Client: The target is a DUF3617 family protein from Acidovorax. Its sequence: MKTYVVLALAVVVHQAAWAQSVPTRKAGLWEVSIRAEGEAEALALKVLQCTDRASDALTLMSIAPGQENCRKPVVERLKTKGYRIRTACVVHEQRVNTVMDLRGDVTSRYEGRLETRYPTMASQTPSPKLFEGRWLGECRAGMRPGDMLLPNGVTVNVVDDRRRAEINQDHKGHKH

My starting minibinder: MRKVVIKLAEGTDYDEVEDKVRDFFIKYGLYSSLESLSPFQALFLEQYLRQNGLDVTIEFVDD

A model of the two together, with the target as the first chain:
Amino acid sequence: MKTYVVLALAVVVHQAAWAQSVPTRKAGLWEVSIRAEGEAEALALKVLQCTDRASDALTLMSIAPGQENCRKPVVERLKTKGYRIRTACVVHEQRVNTVMDLRGDVTSRYEGRLETRYPTMASQTPSPKLFEGRWLGECRAGMRPGDMLLPNGVTVNVVDDRRRAEINQDHKGHKH
Amino acid sequence: MRKVVIKLAEGTDYDEVEDKVRDFFIKYGLYSSLESLSPFQALFLEQYLRQNGLDVTIEFVDD
């Protein structure tokens, strides 16, 4: 009688958990409008964002507060062809949790809803924000990825601001 | 990091602006400095102040 010893090799396939990444918008110039839910569309704030593939996670998420100090975002692909992006961040020692529901086409036109909650201030929950993005083509001459043109004509760069914040955190606690 | 500066139109009540800025920060659960606001947070603060009848402009200056 031959006894067969079957070695069951448990192949542990460590597929890195498929953490859905934050969706990446088409590179170029975007008009982003944002308003408080319940406010008239005429009150929407409009900015122009120049973005590229490398910086878009930062520029897309810049409409949410506290994005400089967050845990890794949790992204869900929704059955209705959208994304739900959850961030858990700390702003000035306060926890802030954000849920962004994004739908539409990140190459041409998208829209969504941003909810913000401060767990320690539950009685003062901000109104949700409604946002839209519309692709306008290439970035204007002289714009860099991360540039945002604000309604008052001022340009800020969120990539530079993030980099500056990282440098300042490295020097924190040193006063003379 | 860029500072956020509130520019007041002539005749704007400075004390009322301070009160409404504090209201904005309390309402959103923040103990923030103006210098630490993101661009979108600064734009919403400007809108909040203007909705309360205060003629202000938010500016960003290099620190």
């Amino acid at each position: 009688m031959k006894t067969y010893v079957v070695l069951a090799l448990a192949v542990v396939v460590h597929q890195a958990a498929w953490a859905q990444s934050v969706p990446t918008r088409k590179a170029g110039l975007w008009e982003v409008s944002i308003r408080a839910e319940g406010e008239a569309e005429a009150l929407a704030l409009k900015v122009l964002q120049c973005t590229d593939r490398a910086s878009d996670a930062l520029t897309l998420m810049s409409i949410a507060p506290g994005q400089e100090n967050c845990r890794k975002p949790v992204v869900e692909r929704l059955k209705t062809k959208g994304y739900r992006i959850r961030t858990a961040c700390v702003v000035h020692e306060q926890r802030v949790n954000t849920v962004m529901d994004l739908r539409g086409d990140v190459t041409s036109r998208y829209e969504g809803r941003l909810e913000t909650r401060y767990p320690t201030m539950a009685s003062q929950t901000p109104s949700p924000k409604l946002f839209e993005g519309r692709w306008l083509g290439e970035c204007r001459a002289g714009m860099r990825p991360g540039d945002m043109l604000l309604p008052n004509g001022v340009t800020v760069n969120v990539v530079d601001d993030r980099r500056r914040a990282e440098i300042n955190q490295d020097h924190k606690g040193h006063k003379h | 990091m860029r500072k956020v500066v509130i520019k007041l139109a002539e005749g704007t009540d400075y004390d009322e602006v301070e009160d409404k800025v504090r209201d904005f920060f309390i309402k959103y659960g923040l103990y923030s400095s103006l210098e630490s606001l993101s661009p979108f947070q600064a734009l919403f603060l400007e809108q909040y102040l203007r909705q309360n009848g205060l003629d202000v402009t938010i500016e960003f200056v290099d620190d």

What is the site like?

Consultant: It is a largely hydrophobic surface, including Ile34, Leu45, Met148 and Leu150, with charged residues such as Lys129 and Asp161 alongside. The binder meets it mainly through its second helix, helped by a loop and its strands. Every structure and outcome here is computed, with no binding measured.

Client: Which direction does affinity move with tyrosine 31 to glutamine and serine 32 to alanine?

Consultant: It is predicted to stay about put, so neither edit is kept. Binder residue 31 shifts from target Gln94 to Met121, while residue 32 lets go of target His92.

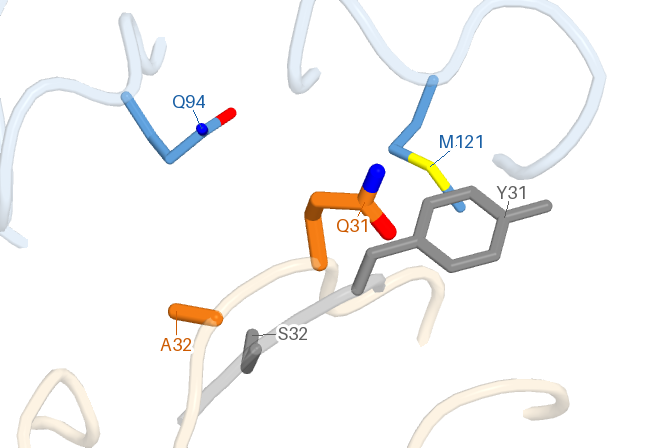
Tyrosine 31 to glutamine and serine 32 to alanine, with old side chains gray, new ones orange, and target Gln94 and Met121 blue. Dashes in these pictures mark polar contacts in a single prediction; the text goes by what most predictions agree on, which may be fewer bonds.

Client: True or false: serine 36 to alanine would boost affinity.

Consultant: True, predicted affinity rises, making this the best design so far. In the binder's loop, Ser36 rests against target His92, whereas Ala36 only grazes it and Val91. Contacts don't explain the gain, though shedding a poorly satisfied hydroxyl might.

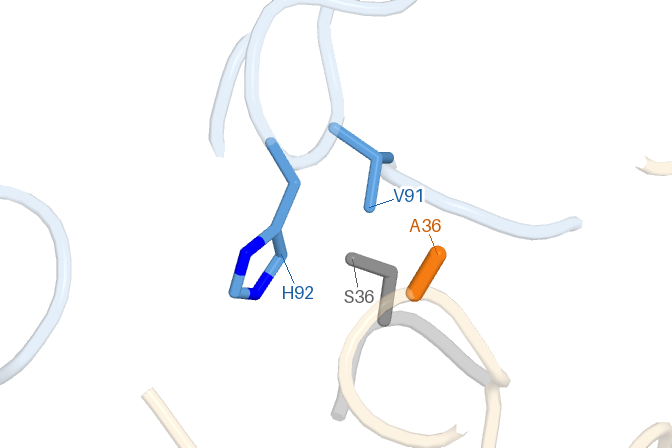
Serine 36 to alanine, beside target Val91 and His92.

Client: How does a design with tyrosine 28 to glutamate, tyrosine 31 to glutamine and phenylalanine 40 to tyrosine stack up against that?

Consultant: Far ahead in predicted binding, and all three carry forward. The binder's Tyr40 keeps the ring's contacts with target Ile34, Val47, Ser62, Ile63 and Met148, adding a hydrogen bond to Gln49. Binder Glu28 trades packing against target Pro126 and Lys129 for a salt bridge with that lysine, and residue 31 moves from target Met121 to Gln94. The new polar pairings plausibly help, but no edit can take sole credit.

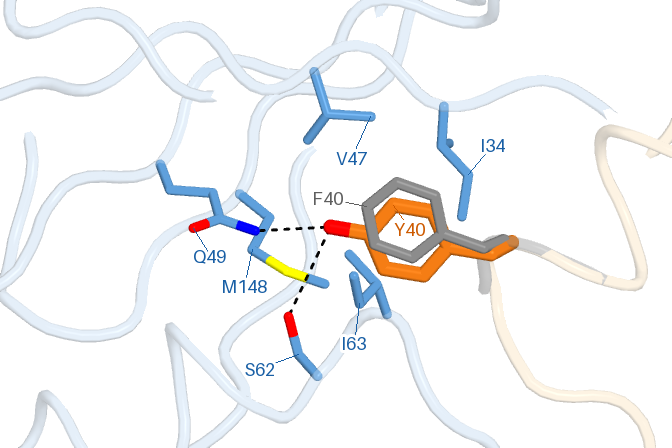
Phenylalanine 40 to tyrosine, among target Ile34, Val47, Gln49 and Met148.

Client: Is glutamate 28 to tryptophan with leucine 43 to tryptophan better, worse or a tie?

Consultant: Far worse, by prediction, and the binder cannot be placed reliably. Its Glu28 pairs with target Lys129, and its Leu43 fits against target Leu45, Leu150 and Pro151. Lost charge or excess bulk could be responsible.

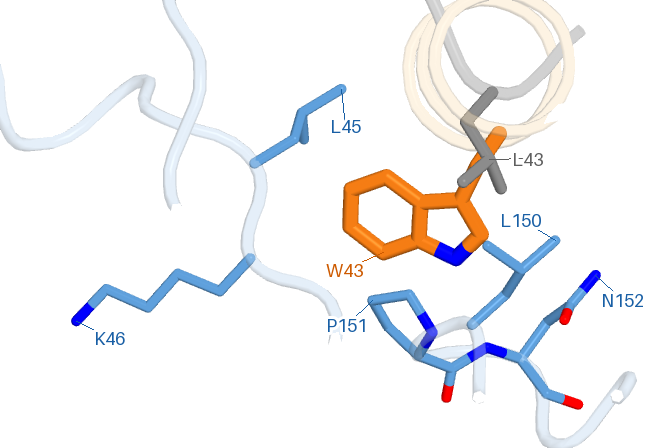
Leucine 43 to tryptophan, near target Leu45, Leu150 and Pro151.

Client: Which way does affinity go with tyrosine 48 to phenylalanine?

Consultant: Essentially nowhere in the prediction, so the binder keeps Tyr48. Neither ring makes lasting contact with the target, which probably leaves the hydroxyl little to contribute.

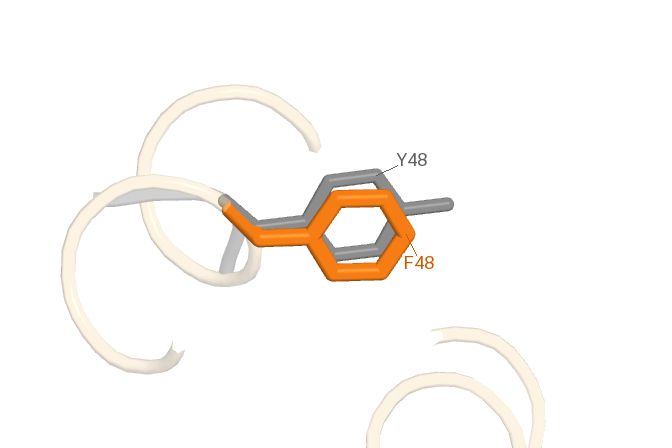
Tyrosine 48 to phenylalanine, with no target residue near enough to draw.

Client: True or false: arginine 2 to histidine with alanine 36 to phenylalanine would strengthen binding.

Consultant: False; computed affinity stays about level, and neither is adopted. On the binder's first strand, His2 still touches target Val156, but a hydrogen bond to Asp161 replaces the salt bridge. Binder Phe36 lies against target His92, as alanine does in the best design so far.

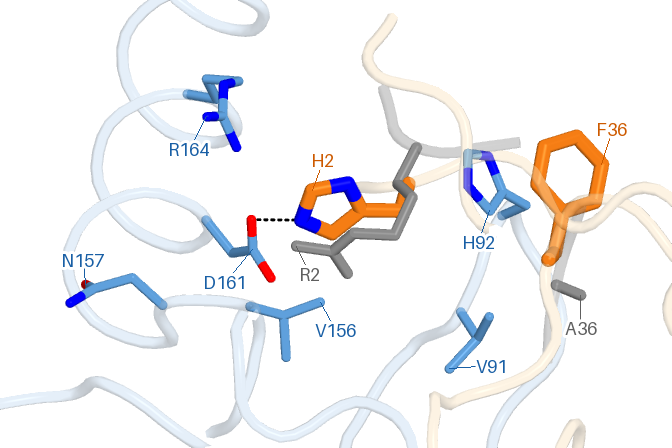
Arginine 2 to histidine and alanine 36 to phenylalanine, with target His92, Val156 and Asp161.

Client: How does leucine 30 to phenylalanine with phenylalanine 44 to tyrosine compare with the best design so far?

Consultant: Far behind in modelled binding. Binder residue 30 leaves target Tyr118 for Gln94 and Met121. Binder Tyr44 retains target Ile34, Leu45 and Lys129 but loses Arg35. Either the larger loop residue or a hydroxyl in mostly greasy surroundings may fit poorly.

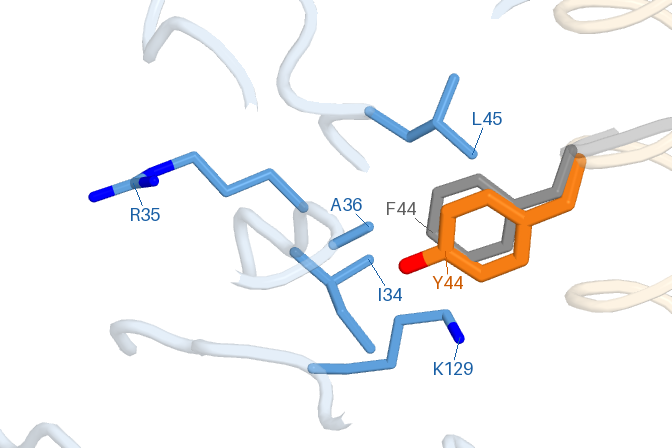
Phenylalanine 44 to tyrosine, beside target Ile34, Arg35, Leu45 and Lys129.

Client: Tag arginine 2 to glutamine with leucine 43 to proline: better, worse or tie.

Consultant: Worse, by a wide predicted margin. Binder residue 2 loses target Val156 and the Asp161 salt bridge. Binder Pro43 gives up target Leu45, and the binder's Tyr40 parts from target Gln49 and Ser62. Proline cannot donate a backbone hydrogen bond, so it may distort the helix carrying both.

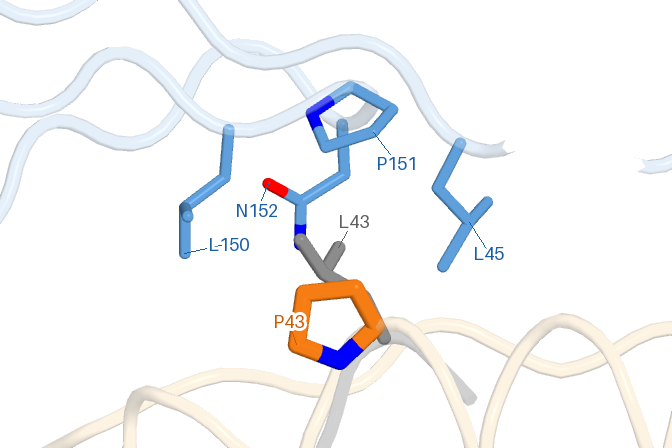
Leucine 43 to proline, near target Leu45, Leu150 and Pro151.

Client: Where does affinity head with glutamine 31 to threonine, tyrosine 40 to serine and glutamine 41 to phenylalanine?

Consultant: Steeply downward in the prediction, with no dependable bound arrangement. In the best design so far, Gln31 touches target Gln94, Tyr40 sits in its hydrophobic pocket, and Gln41 hydrogen-bonds to target Tyr118. Serine would likely leave the pocket unfilled, and phenylalanine's side chain cannot make that bond.

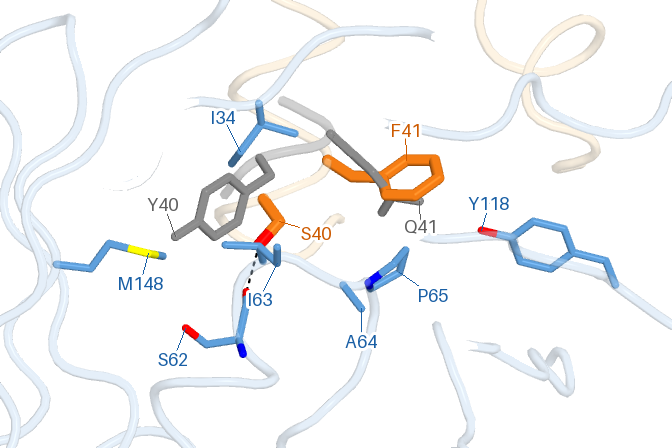
Tyrosine 40 to serine and glutamine 41 to phenylalanine, with target Ile34, Pro65, Tyr118 and Met148.

Client: True or false: glutamine 31 to glutamate, proline 39 to leucine and phenylalanine 44 to histidine would raise affinity.

Consultant: False; expected affinity falls sharply. Binder Leu39 gains packing against target Met148, Leu150 and Val156, but binder His44 keeps only target Lys129, and Glu31 merely brushes target Gln94. The binder's Tyr40 also loses target Val47, Gln49 and Ser62. Perhaps the smaller, more polar histidine seats the helix less well, though the edits aren't separated.

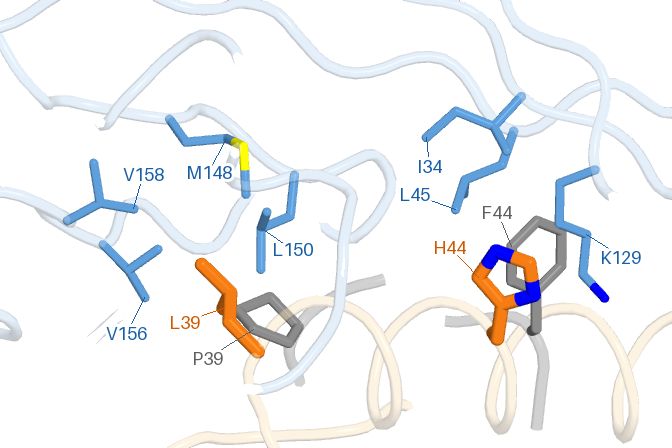
Phenylalanine 44 to histidine and proline 39 to leucine, with target Ile34, Leu45, Lys129 and Leu150.

Client: How does leucine 43 to isoleucine stack up?

Consultant: Roughly level in predicted binding, so the best design so far stands. Binder Ile43 keeps target Leu45, Leu150 and Pro151 and reaches Asn152. This patch seems to accept either similarly sized aliphatic side chain.

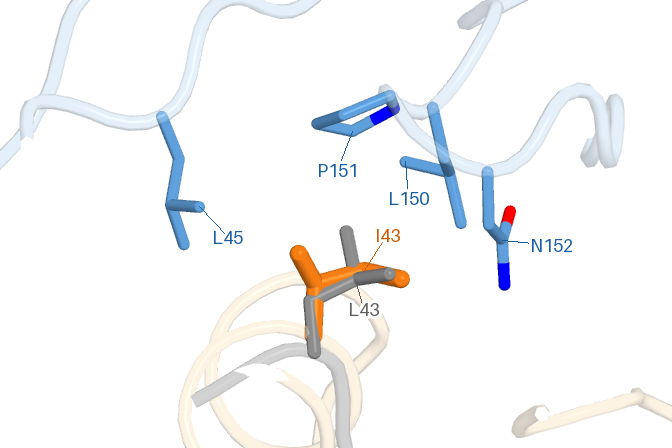
Leucine 43 to isoleucine, beside target Leu45, Leu150, Pro151 and Asn152.

Client: Better, worse or tie for phenylalanine 44 to tyrosine with glutamine 47 to methionine?

Consultant: Much worse, as computed, with no trustworthy placement. Binder Gln47 hydrogen-bonds to the backbone of the target's Leu43, a role methionine is ill suited to. Tyrosine again puts a hydroxyl where phenylalanine meets target Ile34 and Leu45, which is suspicious, but both times it has a companion edit.

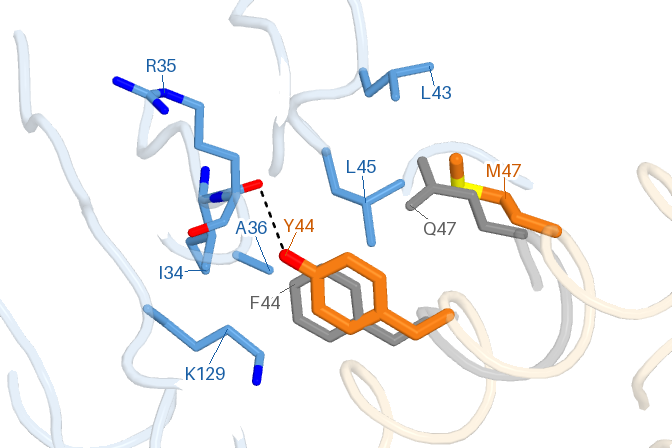
Phenylalanine 44 to tyrosine and glutamine 47 to methionine, near target Ile34, Leu43 and Leu45.

Client: Which direction does affinity take with leucine 30 to isoleucine and leucine 43 to isoleucine?

Consultant: Upward, in the prediction, and this becomes the best design so far. Both keep their partners: target Tyr118 for binder Ile30, and target Leu45, Leu150 and Pro151 for binder Ile43. However, binder Gln31 gains hydrogen bonds to target Gln94 and Thr120. Since Ile43 alone ties, Ile30 or the combination probably helps, perhaps by settling the loop.

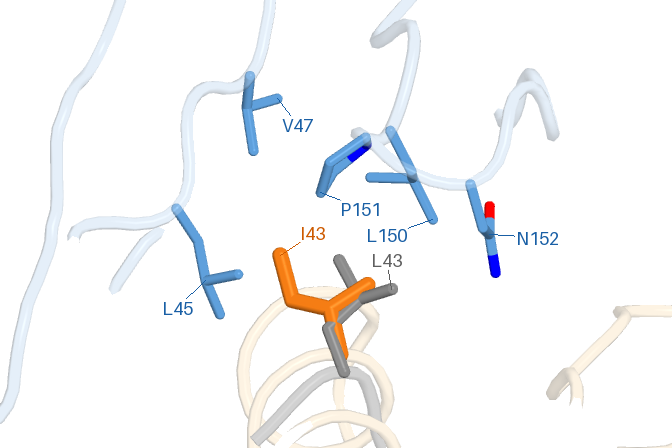
Leucine 43 to isoleucine, among target Leu45, Val47, Leu150 and Pro151.

Client: True or false: serine 32 to alanine with glutamate 59 to valine would improve on that.

Consultant: False; modelled affinity hardly changes, and neither is retained. Binder residue 32 skims target His92 and Gln94 either way. On the binder's second strand, Val59 meets target Val154 more fully than glutamate does, without evident benefit.

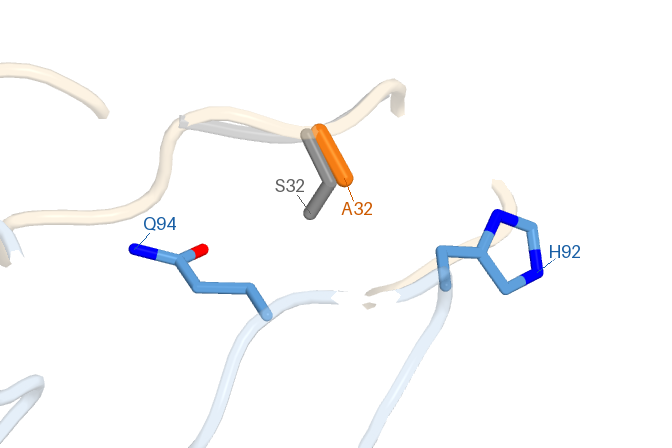
Serine 32 to alanine, beside target His92 and Gln94.

Client: Where does isoleucine 26 to lysine with glutamate 35 to alanine stand against the best design so far?

Consultant: About even in predicted binding, so both are left behind. Before and after, binder residue 26 only grazes target Gln124, and residue 35 target His92, so little seems to depend on them.

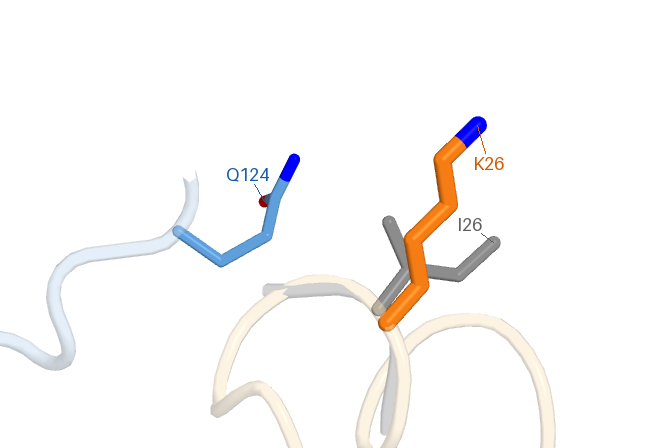
Isoleucine 26 to lysine, near target Gln124.

Client: How would you tag lysine 27 to valine with isoleucine 58 to lysine: better, worse or tie?

Consultant: Far worse by prediction, leaving the binder's position uncertain. Its Lys27 only brushes the target loop around Gln124, while its Ile58 makes a backbone hydrogen bond to target Asn152. Lysine could make that bond too, so contacts don't explain the drop; the binder's own fold may suffer.

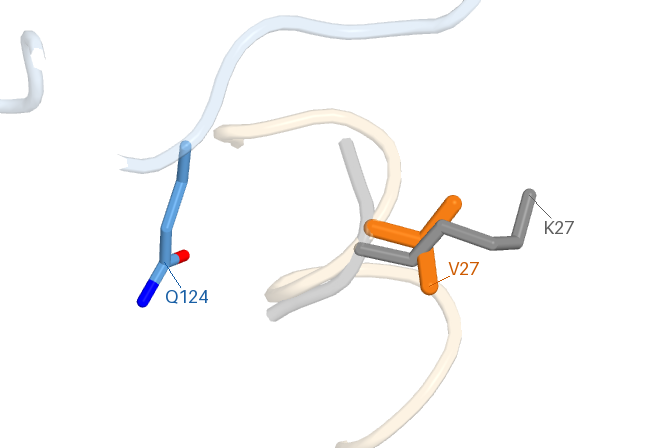
Lysine 27 to valine, near target Gln124.

Client: Which design is best overall?

Consultant: The one carrying Glu28, Ile30, Gln31, Ala36, Tyr40 and Ile43, predicted to bind far better than the start, with a confidently modelled interface. Its sequence: MRKVVIKLAEGTDYDEVEDKVRDFFIKEGIQSSLEALSPYQAIFLEQYLRQNGLDVTIEFVDD

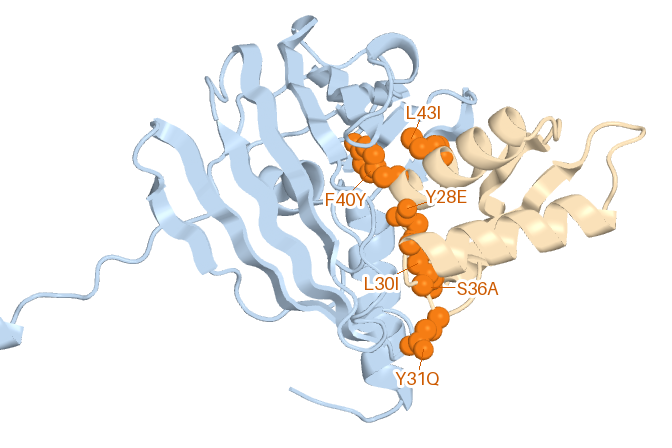
The final complex, with the target pale blue, the binder pale orange and side chains differing from the start as orange spheres.

Client: So what does this target want from a binder?

Consultant: The predictions favor a helix offering hydrophobic side chains: Tyr40 in the pocket, reaching target Gln49, a medium aliphatic residue at 43, and Phe44 against target Ile34 and Leu45. In the binder's loop, they favor Ile30 against target Tyr118 and alanine over serine at 36.

Around these, they favor matched polar partners: Glu28 for target Lys129, Gln31 for target Gln94 and Thr120, Gln41 for target Tyr118, Gln47 for the target backbone, and arginine or histidine at 2 for target Asp161. Binder positions 26, 32, 35, 48 and 59 appear tolerant.

They argue against tryptophan or proline at binder position 43, serine at 40, more polar rings at 44, phenylalanine at 30 and lysine at 58, although each warning comes from edits made in combination.